Replacing side chains in a minibinder against a Marinobacter DUF1826 protein

The target was a DUF1826 domain-containing protein from Marinobacter, possibly a single domain of it. Its site combined a helical stretch bearing acidic and hydrophobic side chains, an exposed strand edge and neighbouring loops.

Target sequence: MERFVTLSEADSAALALPKWALTIEGADDWVADADELIGMYRCLFEPDTVGLRLHVLEGTMCPRFHVDRVPVRLLCTYQGTGTEWLPEDQVIRPSLLGPLPDQSVEPTNVERLGTGTIALLKGESWVGNEGKGLVHRSPSPGRHPRLVLALDWL

Starting binder, 83 residues: MVTVEELKKMSDDELLDLVEEGEIEVDTSNYTEEDKKELLKVLKRIIELLGSPPNPILIERKGKTRPIIPEVTEEIEAIRKRR

Co-folded model of the target and the binder:
Amino acid sequence: MERFVTLSEADSAALALPKWALTIEGADDWVADADELIGMYRCLFEPDTVGLRLHVLEGTMCPRFHVDRVPVRLLCTYQGTGTEWLPEDQVIRPSLLGPLPDQSVEPTNVERLGTGTIALLKGESWVGNEGKGLVHRSPSPGRHPRLVLALDWL
Amino acid sequence: MVTVEELKKMSDDELLDLVEEGEIEVDTSNYTEEDKKELLKVLKRIIELLGSPPNPILIERKGKTRPIIPEVTEEIEAIRKRR
């Protein structure tokens, strides 16, 4: 399942759930927590518009290391394996501004976000961050689907 | 693991060191609405201090049951199997 909604100031994360999901045990708790994260994101960054993405993923959606083009992304993996990321000293950057090349790193040098961890990731549209966006990717598929929330500054 | 009170008292250098260490484990066992506001002030302060290509800011909320809806994930699996 993949859901994308654009949130007004009064909108709730419930808009990202299909009607059948709103009746499932635990949905109210998730909505309450996601609304807290939306409030945090709005307070921290005062975005013009918030894009909310909700993914239920059984496979790897974005297997290549990449950077985000938005100013800042909030990620929370509610269930399943967290997003993988590279410390800057492990990243191969192009010598001039251009596409991020394929990364070749030792597996032990790859960091992983904890399940339930709130992560704030600066992208390339953040002021002064062009060519410096945080490098990350989807993890390899686990035994269970991933439930991932992303908030973007639109 | 730190409390919001401890984070509020940290110097700029201490906060930057904490971000460099990885996930900041915050004790949320007695987390009030005021504590949430104070945490946001600390996060704003960290964001302002990070001037170079930053590590991600990573917050783990400790001391509360994580509000996961594993039933949503499992129900999606069950629906897919019925198709």
């Amino acid at each position: 399942m993949e859901r994308f909604v654009t949130l007004s100031e009064a909108d709730s994360a419930a808009l990202a759930l299909p009607k059948w999901a709103l009746t499932i045990e635990g949905a109210d708790d998730w909505v309450a927590d996601a609304d807290e994260l939306i409030g945090m994101y709005r307070c921290l960054f005062e975005p013009d518009t918030v894009g909310l993405r909700l993914h239920v993923l059984e496979g790897t959606m974005c297997p290549r290391f990449h950077v985000d083009r938005v100013p800042v992304r909030l990620l929370c993996t509610y269930q399943g394996t967290g997003t993988e990321w590279l410390p800057e000293d492990q990243v191969i950057r192009p010598s001039l501004l251009g596409p991020l090349p394929d990364q070749s790193v030792e597996p032990t040098n790859v960091e992983r976000l904890g399940t339930g961890t709130i992560a704030l990731l600066k992208g390339e549209s953040w002021v002064g961050n062009e060519g410096k966006g945080l490098v990350h990717r989807s993890p390899s598929p686990g035994r269970h689907p991933r439930l991932v929330l992303a908030l973007d500054w639109l | 693991m730190v409390t919001v009170e401890e984070l509020k008292k940290m110097s700029d250098d201490e906060l930057l060191d904490l971000v460099e260490e990885g996930e900041i484990e915050v004790d949320t066992s007695n987390y009030t609405e005021e504590d949430k506001k104070e945490l946001l002030k600390v996060l704003k302060r960290i964001i302002e201090l990070l001037g170079s290509p930053p590590n991600p800011i990573l917050i783990e909320r400790k001391g509360k049951t994580r509000p996961i809806i594993p039933e949503v994930t499992e129900e999606i699996e069950a629906i897919r199997k019925r198709r």

All structures and outcomes here were computed, and none was checked by experiment. Each candidate carried replacements in the binder and was compared with the working design, the best sequence up to that point.

The first candidate was P53T+P56I+L58D. Binder Pro53 had no steady contact, Pro56 rested on target Trp85 and Leu134, and Leu58 on target Trp85, Leu113, Thr117 and Ala119. It was predicted to impair binding and was dropped. Ile56 kept proline's partners, while Asp58 hydrogen-bonded to target Thr117 but left Trp85 and Ala119. A charge beside this hydrophobic patch may have been costly.

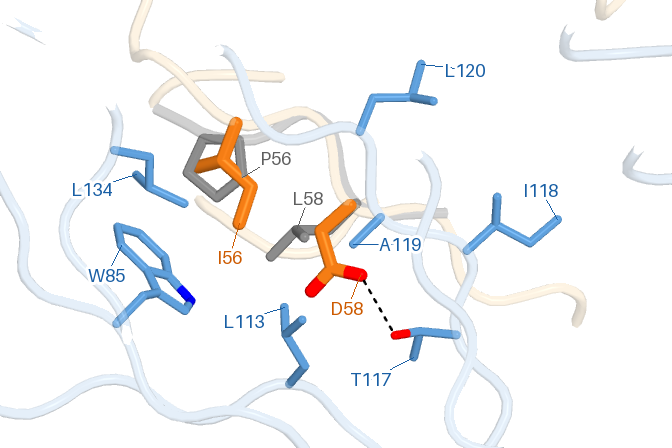
L58D and P56I near target Trp85, Leu113 and Leu134, with old side chains gray, new ones orange and target residues blue. These views use one predicted model apiece and draw its polar contacts as dashes; a bond that most other predictions lack is treated as absent in the text.

I47R+P56D+R61F altered binder Pro56 again, along with Ile47, which lay against target Leu44, Phe45 and Trp126, and Arg61, which formed a salt bridge with target Asp33 and touched Ile118. It came out far behind in the prediction, with no reliable placement. Charging two hydrophobic contacts and removing a salt bridge could each have contributed.

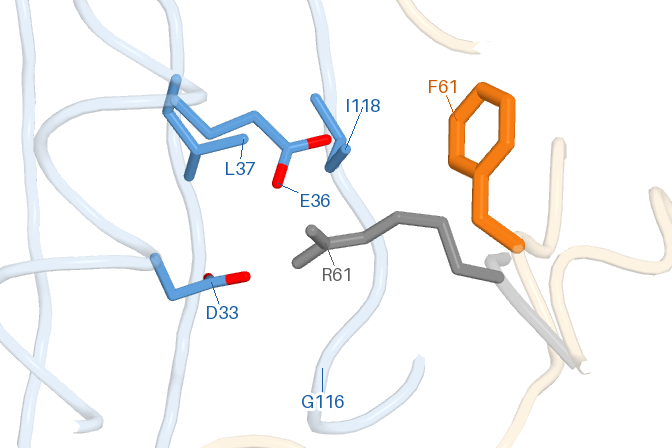
R61F overlaid on the earlier pose, near target Asp33 and Ile118.

I47V+E77A shortened binder Ile47 and removed the charge of Glu77, which sat near target Glu58 and Pro145. The pair was predicted to be neutral and was not kept. Val47 still reached target Phe45 and Trp126, and Ala77 still touched Pro145, so smaller side chains apparently sufficed.

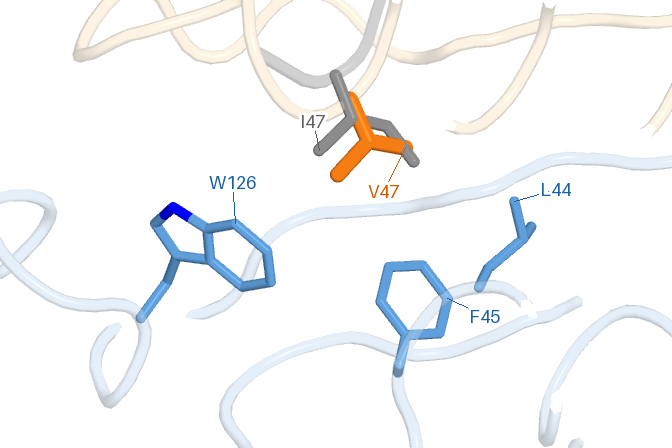
I47V beside target Leu44, Phe45 and Trp126.

I57K+R61L removed the Arg61 salt bridge and changed binder Ile57, which leaned on target Leu120 and paired with its backbone. By the model, this candidate was much less likely to bind. No dependable pose emerged. Lysine can make the same backbone bonds, but its charge probably suited the leucine neighbour poorly.

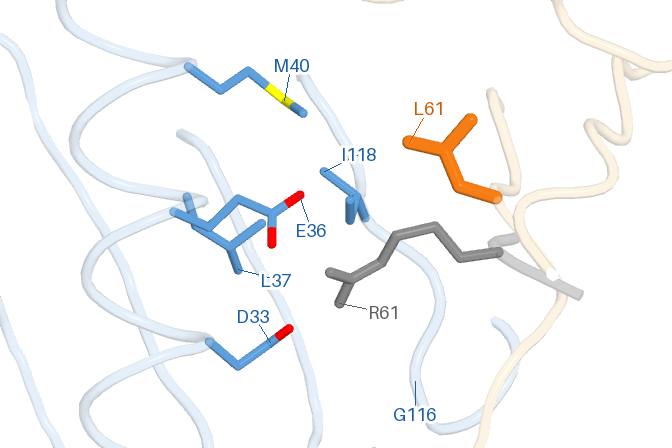
R61L overlaid on the earlier pose, near target Asp33, Leu37 and Ile118.

K36Y+I59V+R61I changed binder Lys36, salt-bridged to target Glu36, Ile59, backbone-paired with target Ile118, and Arg61. It was far inferior by the score, and its position on the target was uncertain. Losing two positive charges facing the acidic helix seemed a likelier cause than the mild change to valine.

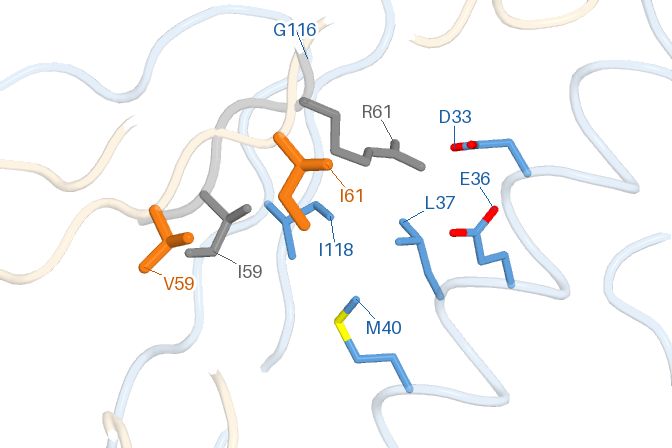
R61I and I59V overlaid on the earlier pose, near target Asp33, Met40 and Ile118.

E23A+L58N revisited binder Leu58 and replaced Glu23, which hydrogen-bonded to target Gly114 and Thr117. The prediction left it level with the working design, which stayed. Ala23 made no steady contact and Asn58 touched only target Leu113, while binder Ser52 gained a hydrogen bond to target Asn129. Leucine's fuller packing thus looked dispensable, pointing to charge or the accompanying replacements in the L58D candidate.

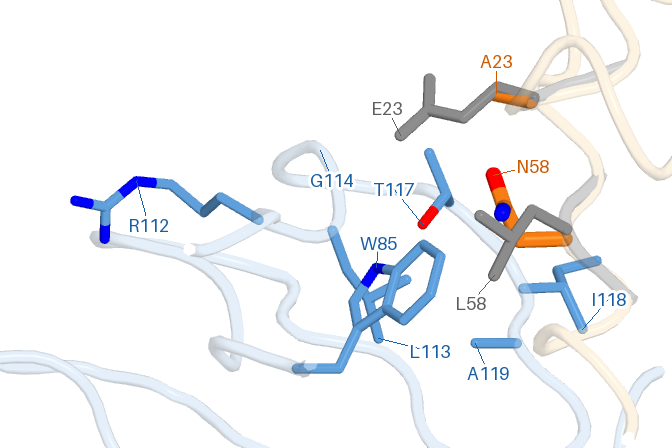
L58N and E23A near target Trp85, Leu113, Gly114 and Thr117.

I47S+I59T put hydroxyl groups at binder Ile47, on the target's Phe45 and Trp126 patch, and Ile59, opposite target Ile118. This was predicted to be strongly deleterious, and the model could not place the binder with confidence. Since valine had been tolerated at 47, lost hydrophobic character at one or both positions was a plausible cause.

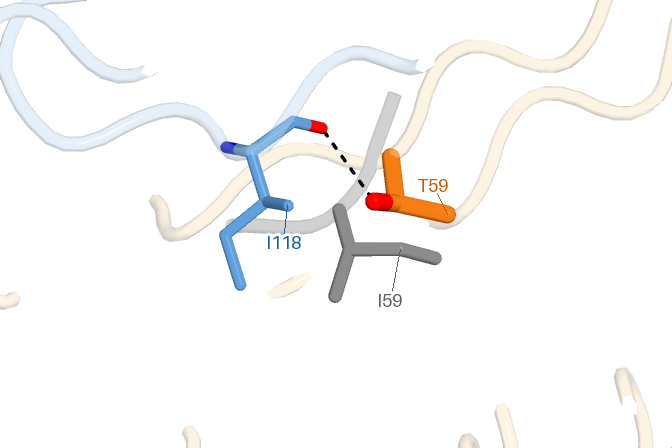
I59T beside target Ile118.

P54I+N55V changed binder Pro54 and Asn55, which only grazed target Leu134 and Trp85, respectively. Predicted binding was severely impaired, with no trustworthy pose. Such faint contacts did not explain this; the two residues may have shaped the turn into the pairing strand.

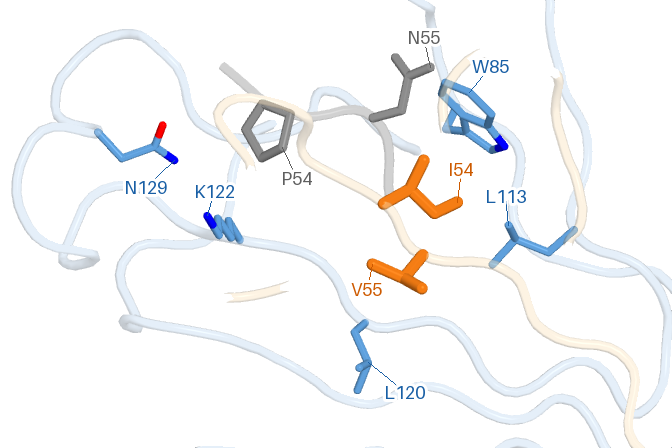
P54I and N55V overlaid on the earlier pose, near target Trp85, Lys122 and Asn129.

I59R+R61H+E71R replaced the binder's strand residues Ile59 and Arg61, both at target Ile118, and Glu71, which lay near the like charge of target Glu25. The candidate fell far behind in the prediction and had no convincing pose. Any relief of repulsion was presumably outweighed by a bulky charge at 59 or the loss of Arg61.

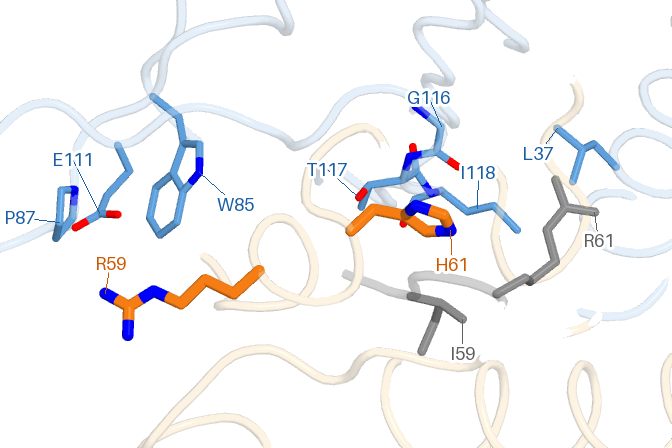
R61H and I59R overlaid on the earlier pose, near target Leu37, Thr117 and Ile118.

S29E+V42T+R66I changed binder Ser29 and Val42, neither in steady contact, and Arg66, which rested on target Thr115. It was predicted to improve binding greatly and became the working design. Ile66 settled against target Tyr78 and Gly116, while binder Lys44 gained a salt bridge to target Glu46 and Ser52 a hydrogen bond to target Lys122. Hydrophobic packing on the tyrosine may have helped, although Glu29 and Thr42, still outside the interface, could have acted through the fold.

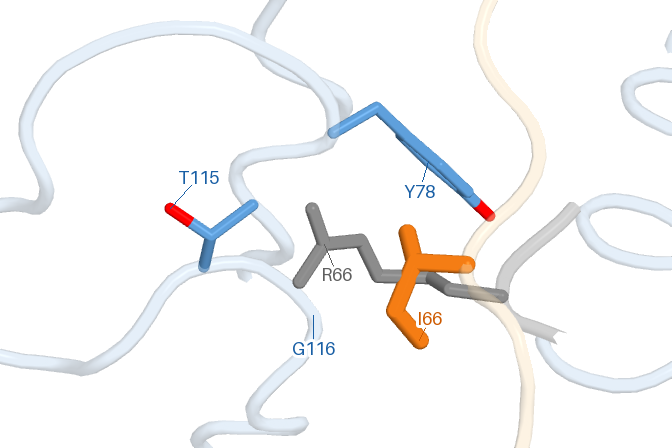
R66I beside target Tyr78, Thr115 and Gly116.

R61F+K64I+I66V trimmed the new Ile66 and replaced binder Arg61 and Lys64, both now salt-bridged to target Asp33. The result was far inferior by the score. Phe61 kept only target Ile118, Ile64 had no steady partner, and Val66 scarcely reached target Tyr78. Leaving Asp33 without either bridge probably contributed.

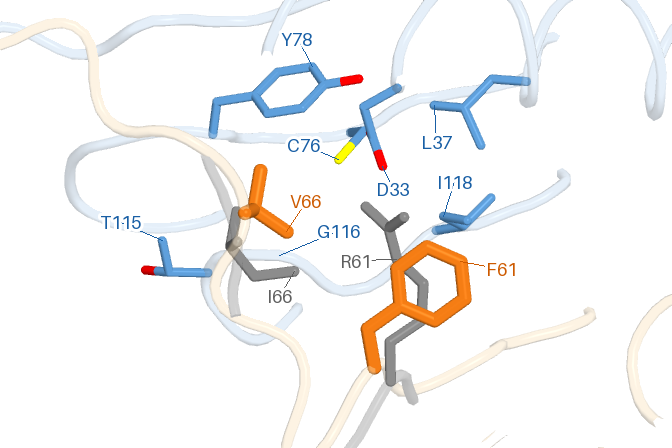
R61F and I66V near target Asp33, Tyr78 and Ile118.

N55V+P67K+T73S altered three contacts. Binder Asn55 now hydrogen-bonded to the backbone of target Lys122 and Lys132, Pro67 lay against target Asp29, Trp30, Asp33 and Tyr78, and Thr73 hydrogen-bonded to target Gln79. The model made it less likely to bind. The pose shifted, Lys67 and Ser73 lost contact, and Val55 merely brushed target Leu134. Valine lacks asparagine's hydrogen-bonding amide, one possible cause.

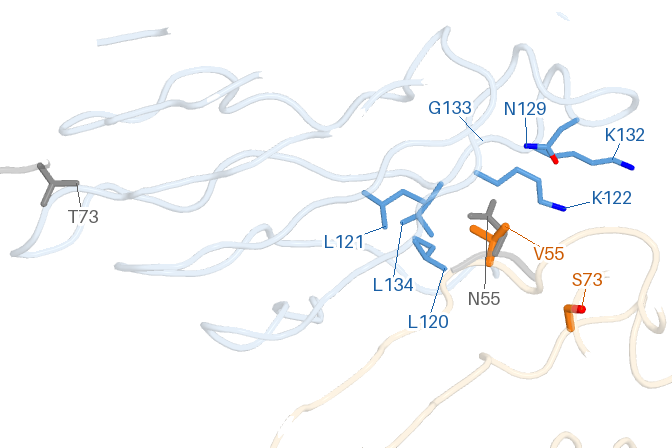
N55V and T73S, with target Lys122, Lys132 and Leu134.

P53G+E74I replaced binder Pro53, now nestled against target Phe45, Lys122 and Trp126, and Glu74, which had no steady partner. It was predicted to be deleterious. Gly53 made only a backbone hydrogen bond to target Asn129, and Ile74 found no partner. Glycine probably sacrificed both the ring's packing and its stiffening of the loop.

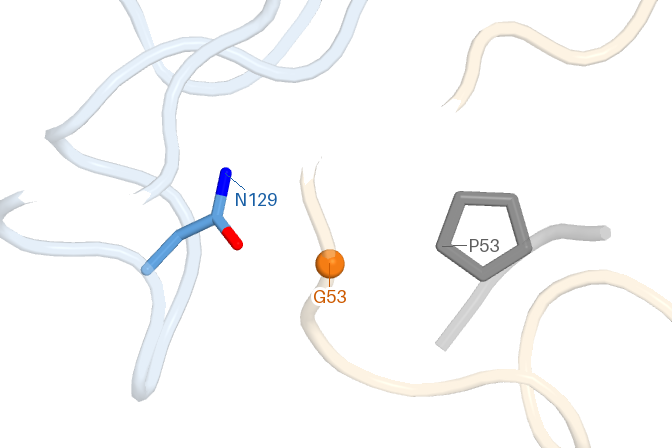
P53G near target Asn129, with the old binder overlaid on the new pose.

N55I+T73M returned to binder Asn55, with its bonds to the target backbone, and Thr73, which touched target Val56, Pro145 and Leu147 besides bonding to Gln79. It came out behind in the prediction. Met73 lay against target Val56, Gln79 and Pro145 without the hydrogen bond, and Ile55 hardly reached target Leu134. Like valine, isoleucine could not supply the amide, suggesting that Asn55 mattered.

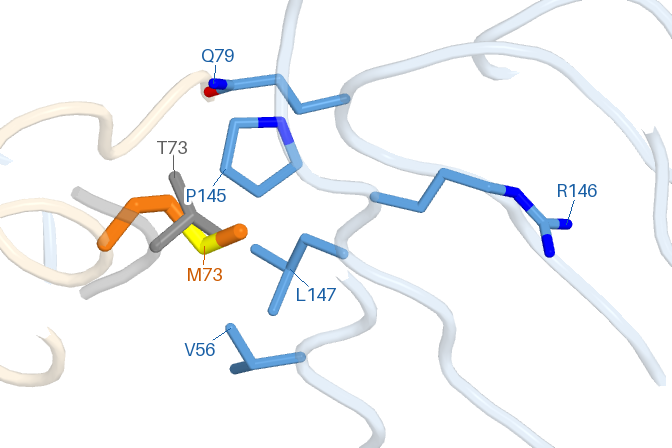
T73M among target Val56, Gln79, Pro145 and Leu147.

L40F+I59A enlarged binder Leu40, which touched target Met40 and Leu44, and shrank Ile59, now against target Met40 and Ile118. This was predicted to impair binding sharply. Phe40 traded target Leu44 for Cys43, and Ala59 kept its backbone pairing but lost target Met40. The surface around that methionine may have needed closely fitted side chains.

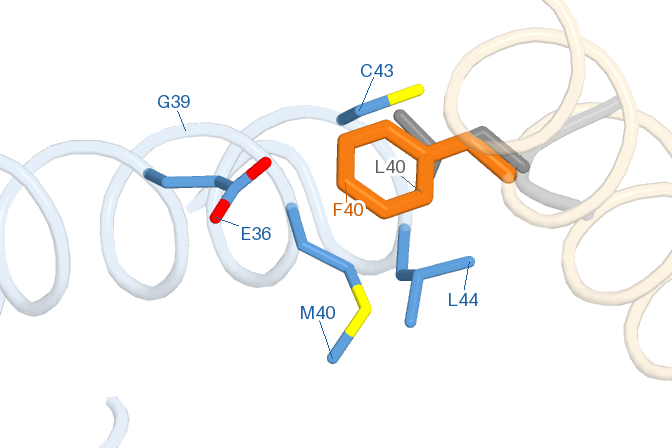
L40F beside target Met40, Cys43 and Leu44.

R61E+I66K reversed the charge of binder Arg61, which bonded to target Asp33 and Gly116, and put a charge at Ile66, beside target Tyr78. The candidate was inferior by the score. Glu61 made only faint contact with target Ile118, while Lys66 bridged to Asp33 and still lay against Tyr78. The substitute bridge apparently could not restore everything arginine had supplied.

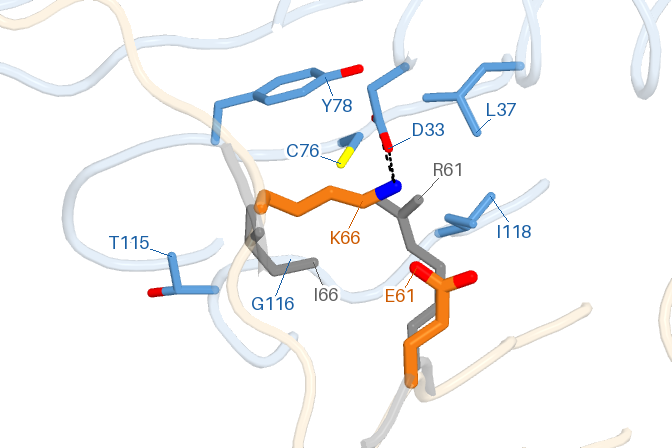
I66K and R61E near target Asp33, Tyr78 and Ile118.

P67K+E75P again replaced binder Pro67, at target Trp30 and Tyr78, this time with Glu75, which had no steady contact. The pair was predicted to be beneficial and became the working design. Neither new residue held a target contact. The pose shifted, bringing binder Glu71 against target Trp85, while Ile66 left target Tyr78 and Lys64 lost its bridge. The contacts did not explain the gain, but P67K now seemed a less likely culprit in its earlier combination.

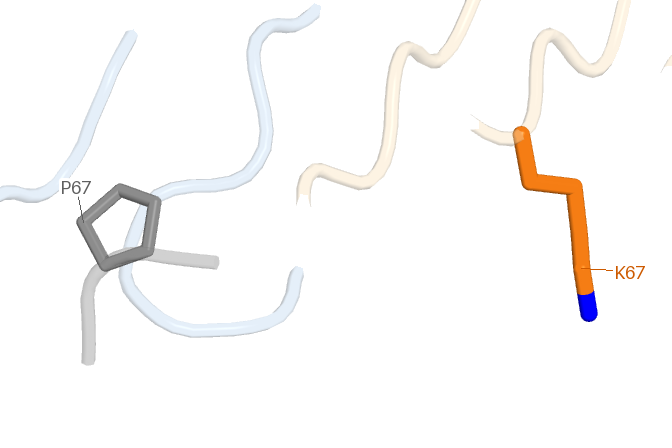
P67K with the old binder overlaid on the new pose and no target residue close enough to draw.

K36R+K44R+E60D kept every charge. Binder Lys36 bridged to target Glu36, Lys44 bridged to target Glu46 and hydrogen-bonded to Cys43, and Glu60 grazed target Thr117. It was much less likely to bind, by the model, and was dropped. Both arginines kept the polar bonds but lost the lysines' packing, and Asp60 still grazed Thr117. These small differences hardly accounted for so large a fall.

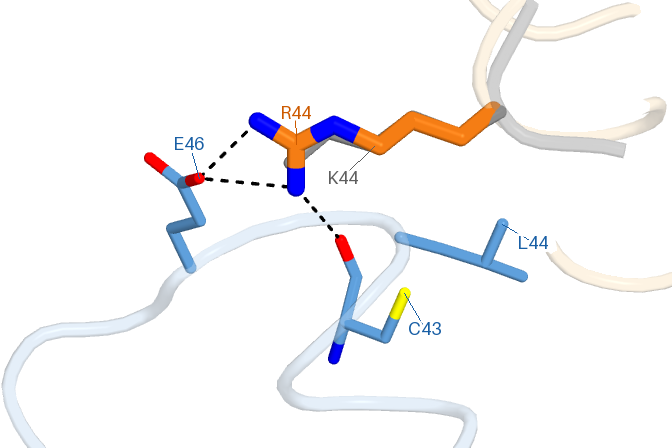
K44R beside target Cys43, Leu44 and Glu46.

The best design therefore carried S29E+V42T+R66I and P67K+E75P. It was far superior to the start by the score, with a confidently modelled interface.

Final sequence: MVTVEELKKMSDDELLDLVEEGEIEVDTENYTEEDKKELLKTLKRIIELLGSPPNPILIERKGKTIKIIPEVTEPIEAIRKRR

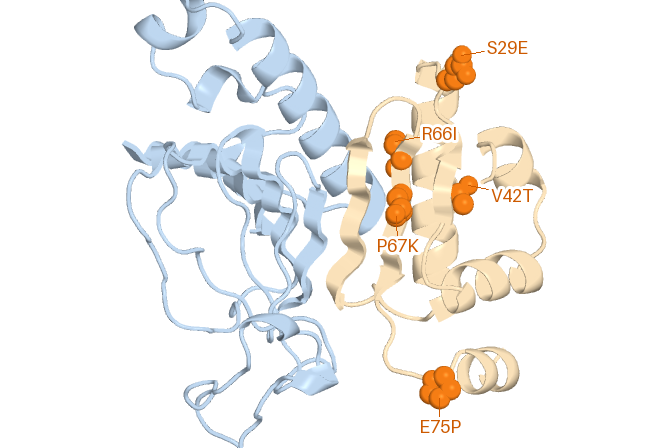
The final complex, with the target pale blue, the binder pale orange and side chains differing from the start as orange spheres.

The predictions favored a binder strand with hydrophobic Ile57 and Ile59 pairing with target Leu120 and Ile118, and Pro56 and Leu58 covering target Trp85, although asparagine was tolerated at 58. Binder Arg61 supplied a positive charge for target Asp33, Asn55 an amide for the backbone of target Lys122 and Lys132, and Pro53 a ring against target Phe45 and Trp126. Along the target's helix, the model favored aliphatic binder Leu40 and Leu43 against target Met40, Cys43 and Leu44, flanked by binder Lys36 and Lys44 facing target Glu36 and Glu46. The binder's tail contacts appeared largely dispensable.

The predictions argued against removing binder Arg61, making 55 hydrophobic, shrinking or charging 59, making 47 polar, or assuming that arginine could stand in for lysine. Because replacements always came in groups, each of these preferences remained an inference.